The target was an arsenate reductase from Pseudomonadota, an enzyme that reduces arsenate to arsenite. The binder was a nanobody (VHH) of 121 residues.

Target sequence: MSTVKIYGIKACDTMKKALTWLESHDIDFEFHDYKKTPIDEQSLEDWLSQVPWDELINKRGTTWRKLSDEDKSDIDNAKAIRLIQSNNSMIKRPVLKIDNQIHLGFKADSYAHLFETND

Starting nanobody: QVQLQESGGGLVQPGGSLRLSCAASGRIPPDPPMSWFRQAPGKEREFVAVAIKGYDMTFYADSVQGRFTVSRDDAKNTVYLQMNSLKPEDTAVYYCAIGVRTSSPRRGYYWGQGTQVTVSS

In silico complex, binder last:
């Protein structure tokens, strides 16, 4: 019935906190590691129908900061997808997907709300 | 349908070490999460550690982080729990569990019978 997928980079500290939270609360999930499998375009299109691109891209990371001024200008969803496909480390992590809805970042009280009210 | 046999429990002094083993047999789901839980007298069963093969990941409760190590031997369908720097608070029955998918986000489990670990002077 409900499917839970979590996307990110295995070695990230925030990612480990999120995954540990899910495990300690008996949530069955599928993990998508951007370092092993690039995110597909269909997923990015779906996500960008739910959130603005500038909420999805991690602008505090070195990957974003190394982009040229031209790369950073005039970004729409199509350009954001191309930038993300060139380096998935630009995606905020984690991205938690419950059925078709995504949730960005990790906070324990936010996760508790998402799962405890449904349990 | 799944049989889980824990071993390796016993009495140990504080600061000591034990290694638990759990062998799974029967109709084991493909690549299931293999977990350890524990239950101290008068307390609810609590999560200890889990090994997930598909992502080569391990997770630990805060209370055991850095002292316990979970590992698995998939050829033997066996999960291990190396427990170092044991404390009296670690005294509990330790249960092996294999995670299974259910109709909800909550994972179901097949449970072993448990093995007693006692940490005492």
């Amino acid at each position: 019935m409900s499917t839970v997928k979590i996307y990110g980079i295995k070695a990230c500290d925030t990612m480990k906190k999120a995954l540990t939270w899910l495990e300690s609360h008996d949530i069955d999930f599928e993990f998508h590691d951007y370092k092993k499998t690039p995110i597909d375009e269909q997923s990015l299109e779906d996500w960008l129908s739910q959130v603005p691109w500038d909420e999805l891209i991690n602008k505090r990371g070195t990957t974003w900061r190394k982009l040229s001024d031209e790369d950073k200008s005039d970004i729409d969803n199509a350009k954001a997808i191309r930038l993300i496909q060139s380096n998935n480390s630009m995606i905020k992590r984690p991205v938690l997907k419950i059925d078709n809805q995504i949730h960005l970042g990790f906070k324990a009280d936010s996760y508790a709300h998402l799962f405890e009210t449904n349990d | 349908q799944v049989q889980l046999q824990e071993s390796g429990g016993g009495l140990v002094q504080p600061g000591g070490s034990l290694r638990l083993s759990c062998a799974a047999s029967g109709r084991i789901p493909p690549d299931p999460p293999m977990s350890w839980f524990r239950q101290a007298p008068g307390k609810e069963r609590e999560f200890v550690a889990v090994a997930i093969k598909g992502y080569d990941m391990t997770f630990y409760a805060d209370s055991v982080q850095g002292r316990f190590t979970v590992s698995r031997d998939d050829a033997k369908n066996t999960v291990y729990l190396q427990m170092n720097s044991l404390k009296p608070e670690d005294t509990a029955v330790y249960y092996c569990a294999i995670g299974v998918r259910t109709s909800s986000p909550r994972r179901g489990y097949y449970w072993g019978q448990g093995t007693q670990v006692t940490v005492s002077s």

The site centred on the target helix bearing L19, T20, E23, S24 and H25, the loop from D26 to F29, and the strand residues E30 and F31. Target K10, K36 and residues near both ends of the chain also contributed. Residues are numbered sequentially along each chain, without an antibody numbering scheme.

All structures and binding outcomes described here were computed, and none was measured. Each variant was made from the working design, the best one up to that point, and compared with it.

## Variant 1: P105I

P105I, in CDR3, left predicted binding about the same and was not kept. Proline had rested against target S2 and F115, with a main-chain hydrogen bond to the backbone of target D28. Isoleucine preserved these contacts and also reached target V4, while binder Y55 lost its packing on target E30.

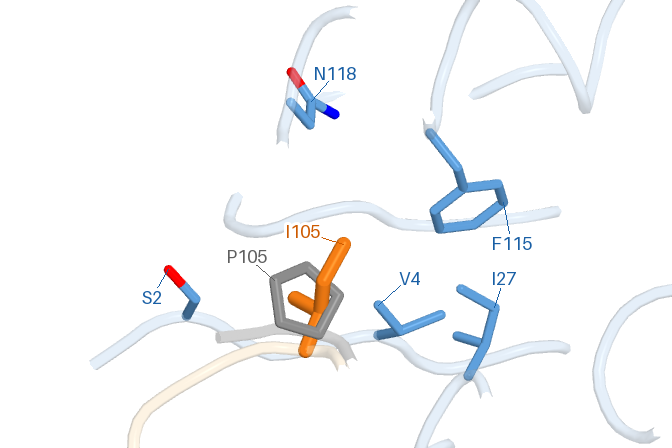
P105I beside target S2, V4, I27, F115 and N118, with the old side chain in gray, the new one in orange and target residues in blue. Here and below, any dashes link polar atoms that lie close in one sampled model; the discussion ignores those that don't recur across predictions.

## Variant 2: V50L

The CDR2 substitution V50L caused a large predicted loss. Valine had packed against target E23, but the leucine variant could not be placed on the target with confidence. The longer side chain may have crowded the helix, although there were no reliable contacts to confirm this. V50 stayed.

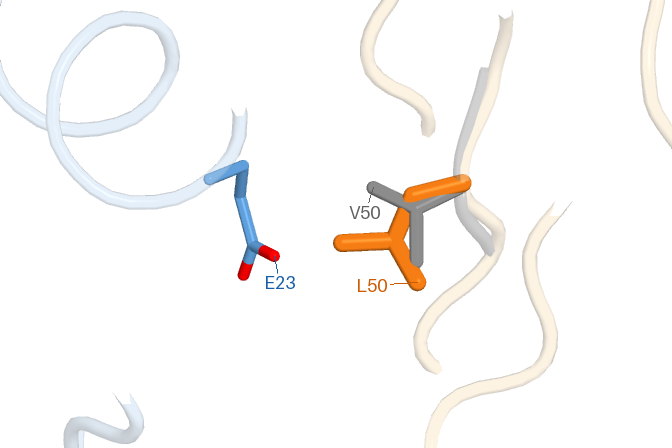
V50L shown with target E23.

## Variant 3: R101Y

A predicted loss followed R101Y in CDR3, so arginine was retained. It had formed a salt bridge with target D28, and with tyrosine there was no dependable model of the complex. This variant alone could not distinguish the cost of removing the charge from that of adding a bulky ring.

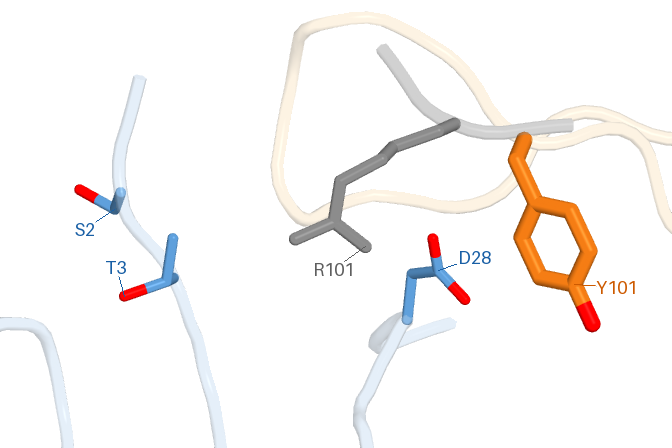
R101Y near target S2, T3 and D28.

## Variant 4: S103I

S103I made no appreciable difference to the prediction and was set aside. This CDR3 serine only grazed target M1 and S2, as did isoleucine. The added hydrophobic surface apparently found little to bury itself against.

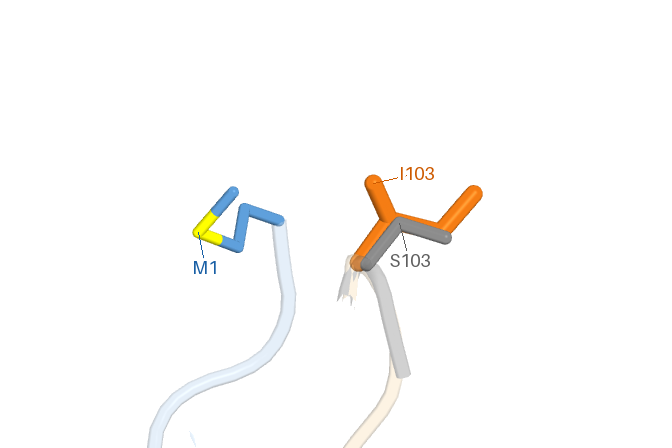
S103I alongside target M1.

## Variant 5: F59S

With F59S in CDR2 came a large predicted loss, and phenylalanine stayed. Its ring had covered L19, T20 and E23 on the target helix, whereas the serine variant had no reliable binding orientation. A small polar side chain probably could not replace that packing.

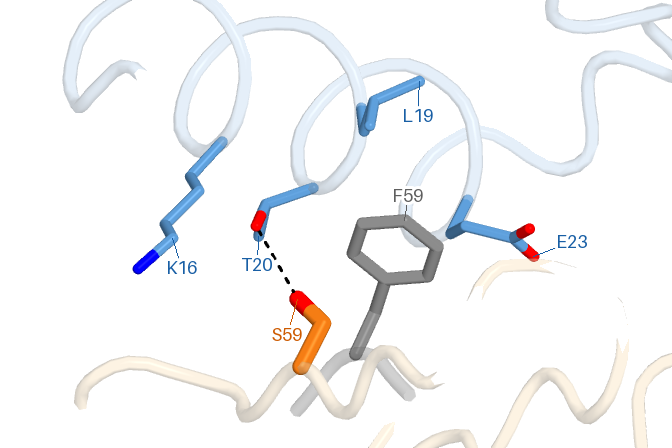
F59S with target K16, L19, T20 and E23.

## Variant 6: I52Y

I52Y, in CDR2, produced a predicted gain and entered the working design. Isoleucine had scarcely reached target E23 and F29. Tyrosine packed against both and hydrogen-bonded to E23, and binder framework residue F47 also gained contact with that glutamate. A longer side chain with a polar tip seemed well suited to a spot where an acid lay beside an aromatic ring.

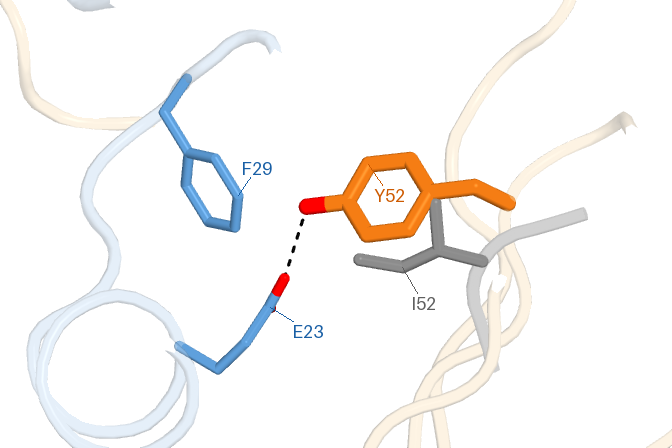
I52Y next to target E23 and F29.

## Variant 7: P105I

Tried again with Y52 in place, P105I gave a predicted gain and was carried forward. As before, isoleucine added target V4 to proline's contacts with target S2 and F115, and kept the backbone bond to target D28. This time no contact was lost elsewhere. The local contacts did not explain the difference from variant 1, which suggested that the value of the substitution depended on the rest of the interface.

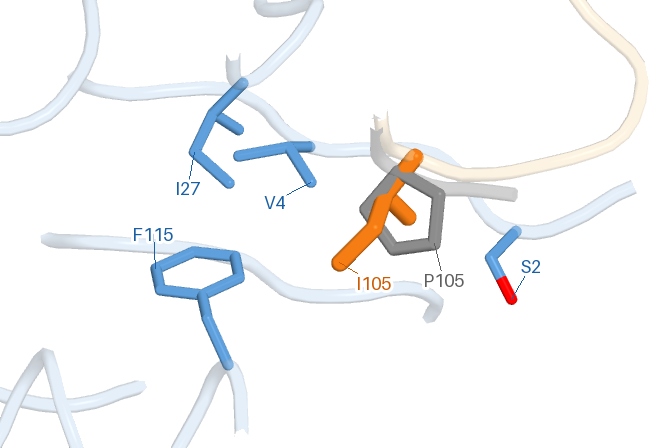
P105I among target S2, V4, I27 and F115.

## Variant 8: R107K

R107K in CDR3 led to a large predicted loss and was rejected. Arginine had formed salt bridges with both target E23 and D28. Lysine kept the E23 bridge and the backbone bond to target D26, and packed on D26 and D28, but lost the D28 bridge. A hydrogen bond gained between binder Y109 and target D26 did not compensate. Arginine's broad guanidinium group could probably span the two acids in a way that lysine's single amine could not.

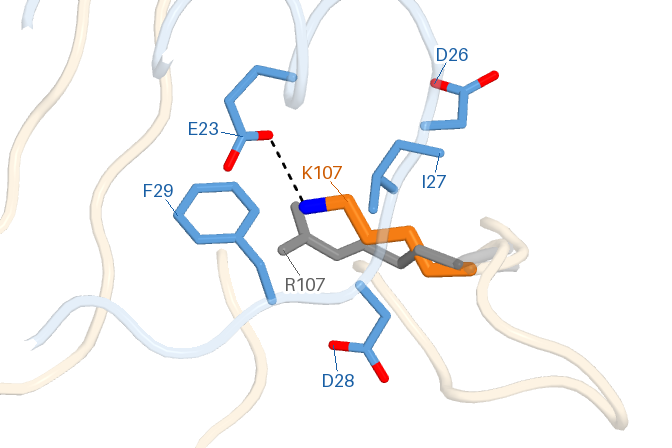
R107K with target E23 and D26 through F29.

## Variant 9: D56W

The CDR2 substitution D56W registered a predicted loss. In the working design, aspartate held target K10 through a backbone hydrogen bond and a salt bridge. Tryptophan kept only the backbone bond, and binder Y55 lost its backbone bond to target K36. Removing a negative charge near these lysines was a plausible cause, and D56 remained.

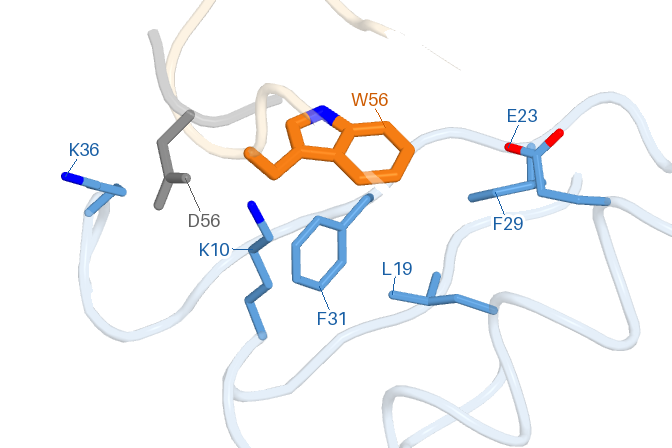
D56W with target residues including K10, F31 and K36.

## Variant 10: M57W

M57W, at the next CDR2 position, resulted in a predicted loss and was dropped. Methionine had only brushed target K10 and K36. Tryptophan packed on target K10 and F31, and binder Y109 gained a hydrogen bond to target D26. However, binder Y55 lost its backbone bond to target K36, and binder T58 and F59 lost their contacts with target K10. The large ring seemed to gain its packing at the expense of its neighbours.

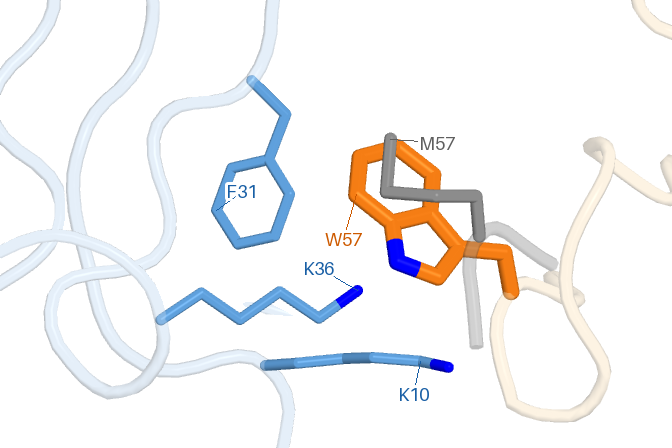
M57W beside target K10, F31 and K36.

## Variant 11: Y52R

Predicted binding held level with Y52R, so tyrosine stayed. Arginine replaced tyrosine's hydrogen bond and packing at target E23 with a salt bridge, and it both packed on target F29 and bonded to its backbone. Elsewhere, binder M57 and Y109 gained contacts while Y55, T58 and F59 lost some. Either long hydrogen-bond donor appeared able to serve here.

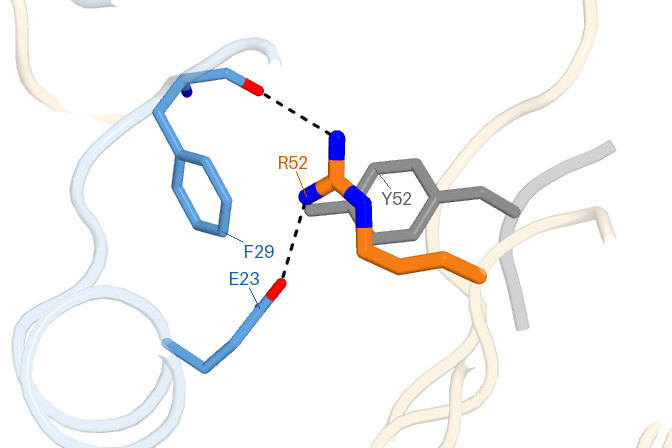
Y52R shown with target E23 and F29.

## Variant 12: D56Q

D56Q brought a large predicted loss and was discarded. Glutamine hardly met target K10, giving up both the salt bridge and the backbone bond, and binder T58 and F59 also let go of that lysine. Binder Y55 traded its bond to target K36 for contacts with target K10, F31 and D33. Both replacements of D56 removed the charge, and the further loss of the backbone bond may explain why glutamine fared worse.

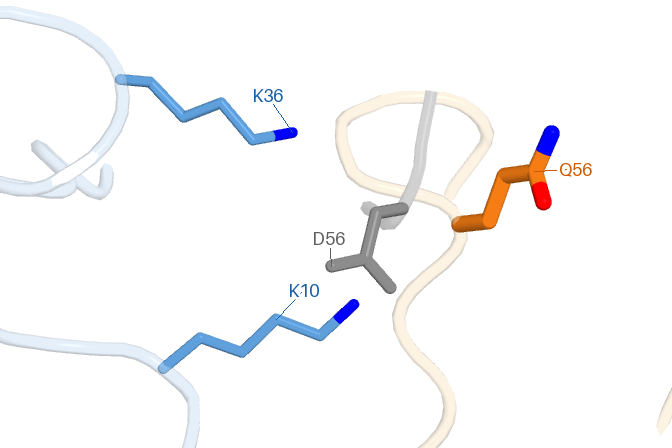
D56Q near target K10 and K36.

## Variant 13: F59I

F59I yielded a large predicted gain and joined the working design. By this stage phenylalanine lay against target K10, L19 and F31. Isoleucine instead packed on target L19, T20 and E23, the helical patch that the ring had covered at the start.

Binder Y52 gained packing on target F29, and binder Y55 gained contacts with target K10 and E30 while losing its bond to K36. Target K10 lost its salt bridge with binder D56 and its bond to binder T58, so that bridge was evidently dispensable in this arrangement. The compact, branched side chain may have let CDR2 settle better as a whole.

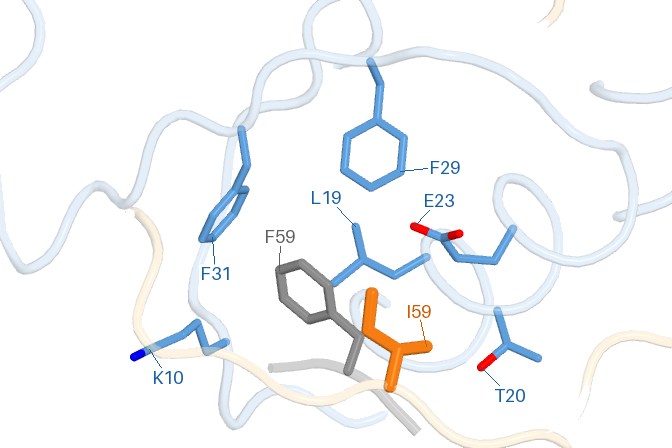
F59I among target K10, L19, T20, E23, F29 and F31.

## Variant 14: S103R

S103R was neutral in the prediction and was not adopted. Serine had made glancing contact with target M1, and arginine found no lasting partner. Together with variant 4, this suggested that the position contributed little to the interface.

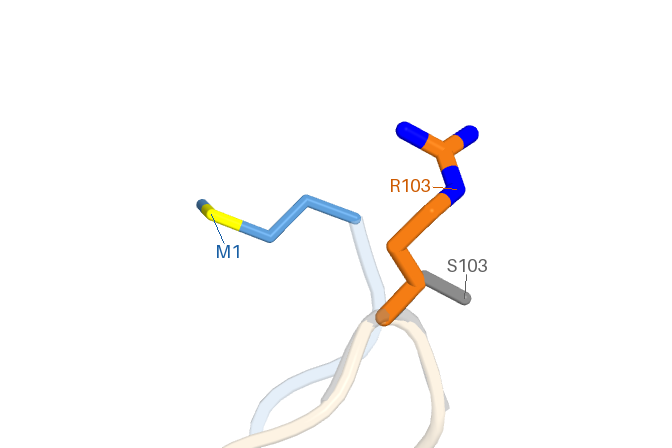
S103R shown with target M1.

## Variant 15: R101G

Neither a predicted gain nor a loss came from R101G, and arginine remained. Its salt bridges with target D28 and E30 disappeared, leaving glycine in faint contact with D28. The bridges therefore seemed to add little, perhaps because water competed for the charges. The earlier loss with tyrosine more likely reflected its ring, although that variant had a different background.

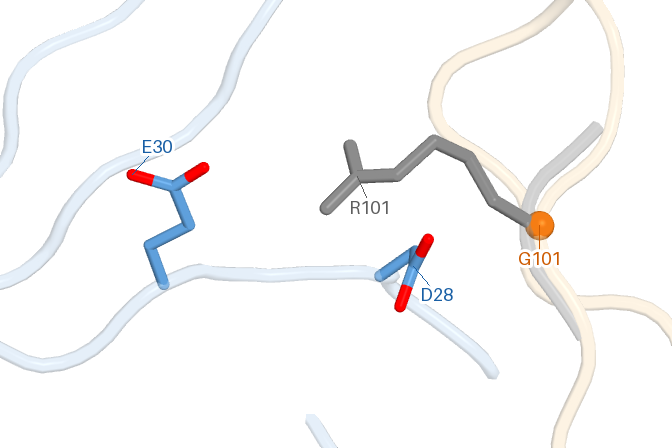
R101G beside target D28 and E30.

## Variant 16: I105F

I105F left the prediction essentially unchanged and was not kept. Isoleucine had packed against target S2, V4, F115 and N118, whereas phenylalanine lay against target V4, I27 and F115. The backbone bond to target D28 persisted. There appeared to be room for a ring but no benefit from it.

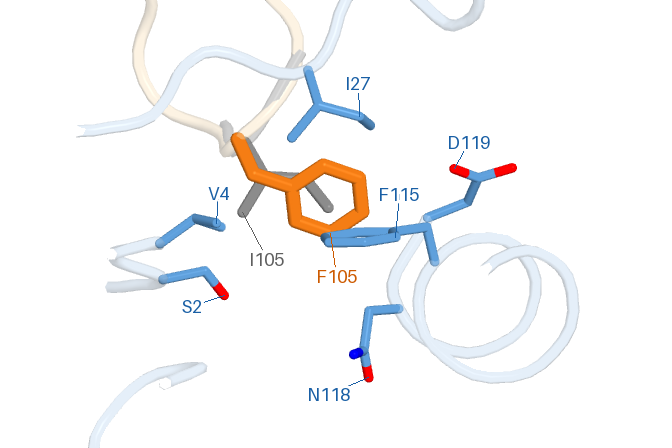
I105F with target S2, V4, I27, F115, N118 and D119.

## Variant 17: I105N

With I105N, predicted binding was again about the same, and isoleucine stayed. Asparagine gave up target F115 and N118 but kept the packing on target S2 and V4 and the backbone bond to D28. Tolerance of a polar residue argued against hydrophobicity alone as the source of the gain in variant 7.

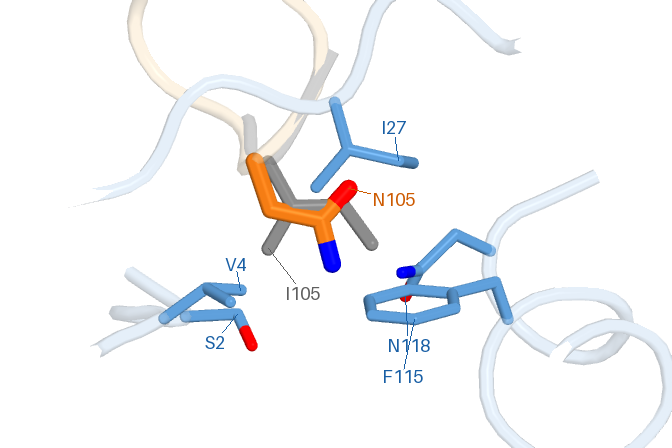
I105N near target S2, V4, I27, F115 and N118.

## Variant 18: I59A

A large predicted loss accompanied I59A, which was rejected. Where isoleucine had packed on target L19, T20 and E23, alanine only skimmed the first two, and binder Y55 lost contact with target E30. Like serine earlier, alanine was probably too small to cover the helix.

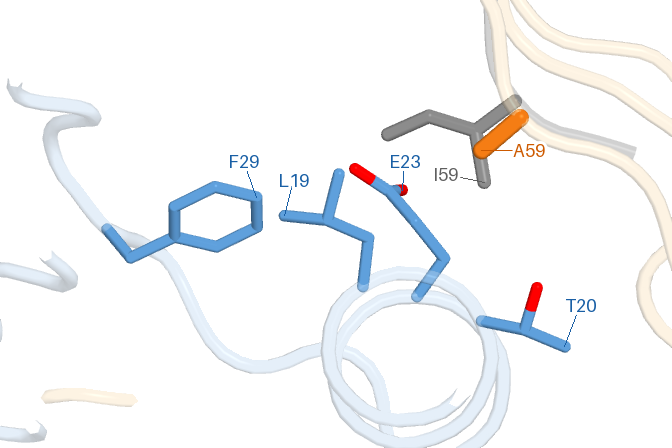
I59A with target L19, T20, E23 and F29.

## The final design

The best design overall was I52Y+F59I+I105's parent substitution P105I, written together as I52Y+F59I+P105I. It showed a large predicted gain over the starting nanobody, and its interface was modelled with confidence.

Final nanobody: QVQLQESGGGLVQPGGSLRLSCAASGRIPPDPPMSWFRQAPGKEREFVAVAYKGYDMTIYADSVQGRFTVSRDDAKNTVYLQMNSLKPEDTAVYYCAIGVRTSSIRRGYYWGQGTQVTVSS

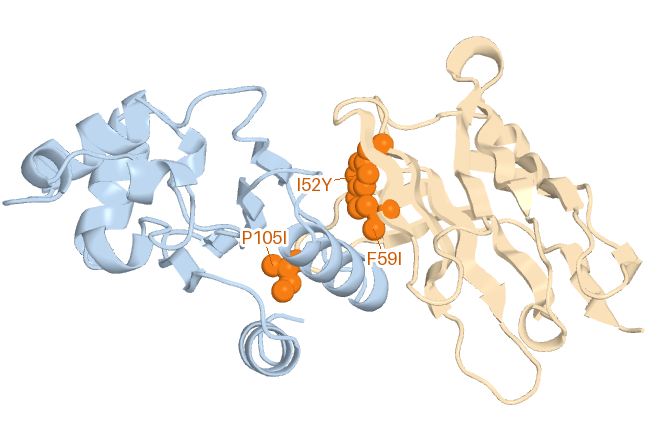
The whole final complex, with the target in pale blue, the binder in pale orange and the side chains that differ from the start as orange spheres.

## What the predictions favored

Against the target helix, the predictions favored closely fitted hydrophobic side chains in CDR2. Isoleucine did best at binder position 59, and valine was much preferred to leucine at 50. Position 52 benefited from a long donor, tyrosine or arginine, that reached target E23 and F29. Near target K10, binder D56 and M57 outperformed the replacements tried.

In CDR3, the predictions favored arginine at 107, bridging target E23 and D28. Binder position 105 accepted isoleucine, phenylalanine or asparagine, each touching target V4 and keeping the backbone bond to target D28. Binder position 103 was indifferent to the substitutions tried, and 101 could do without its charge.

The changes to avoid in the binder, according to the predictions, were small side chains at 59, leucine at 50, lysine at 107, glutamine at 56, and bulky aromatic rings at 56, 57 or 101.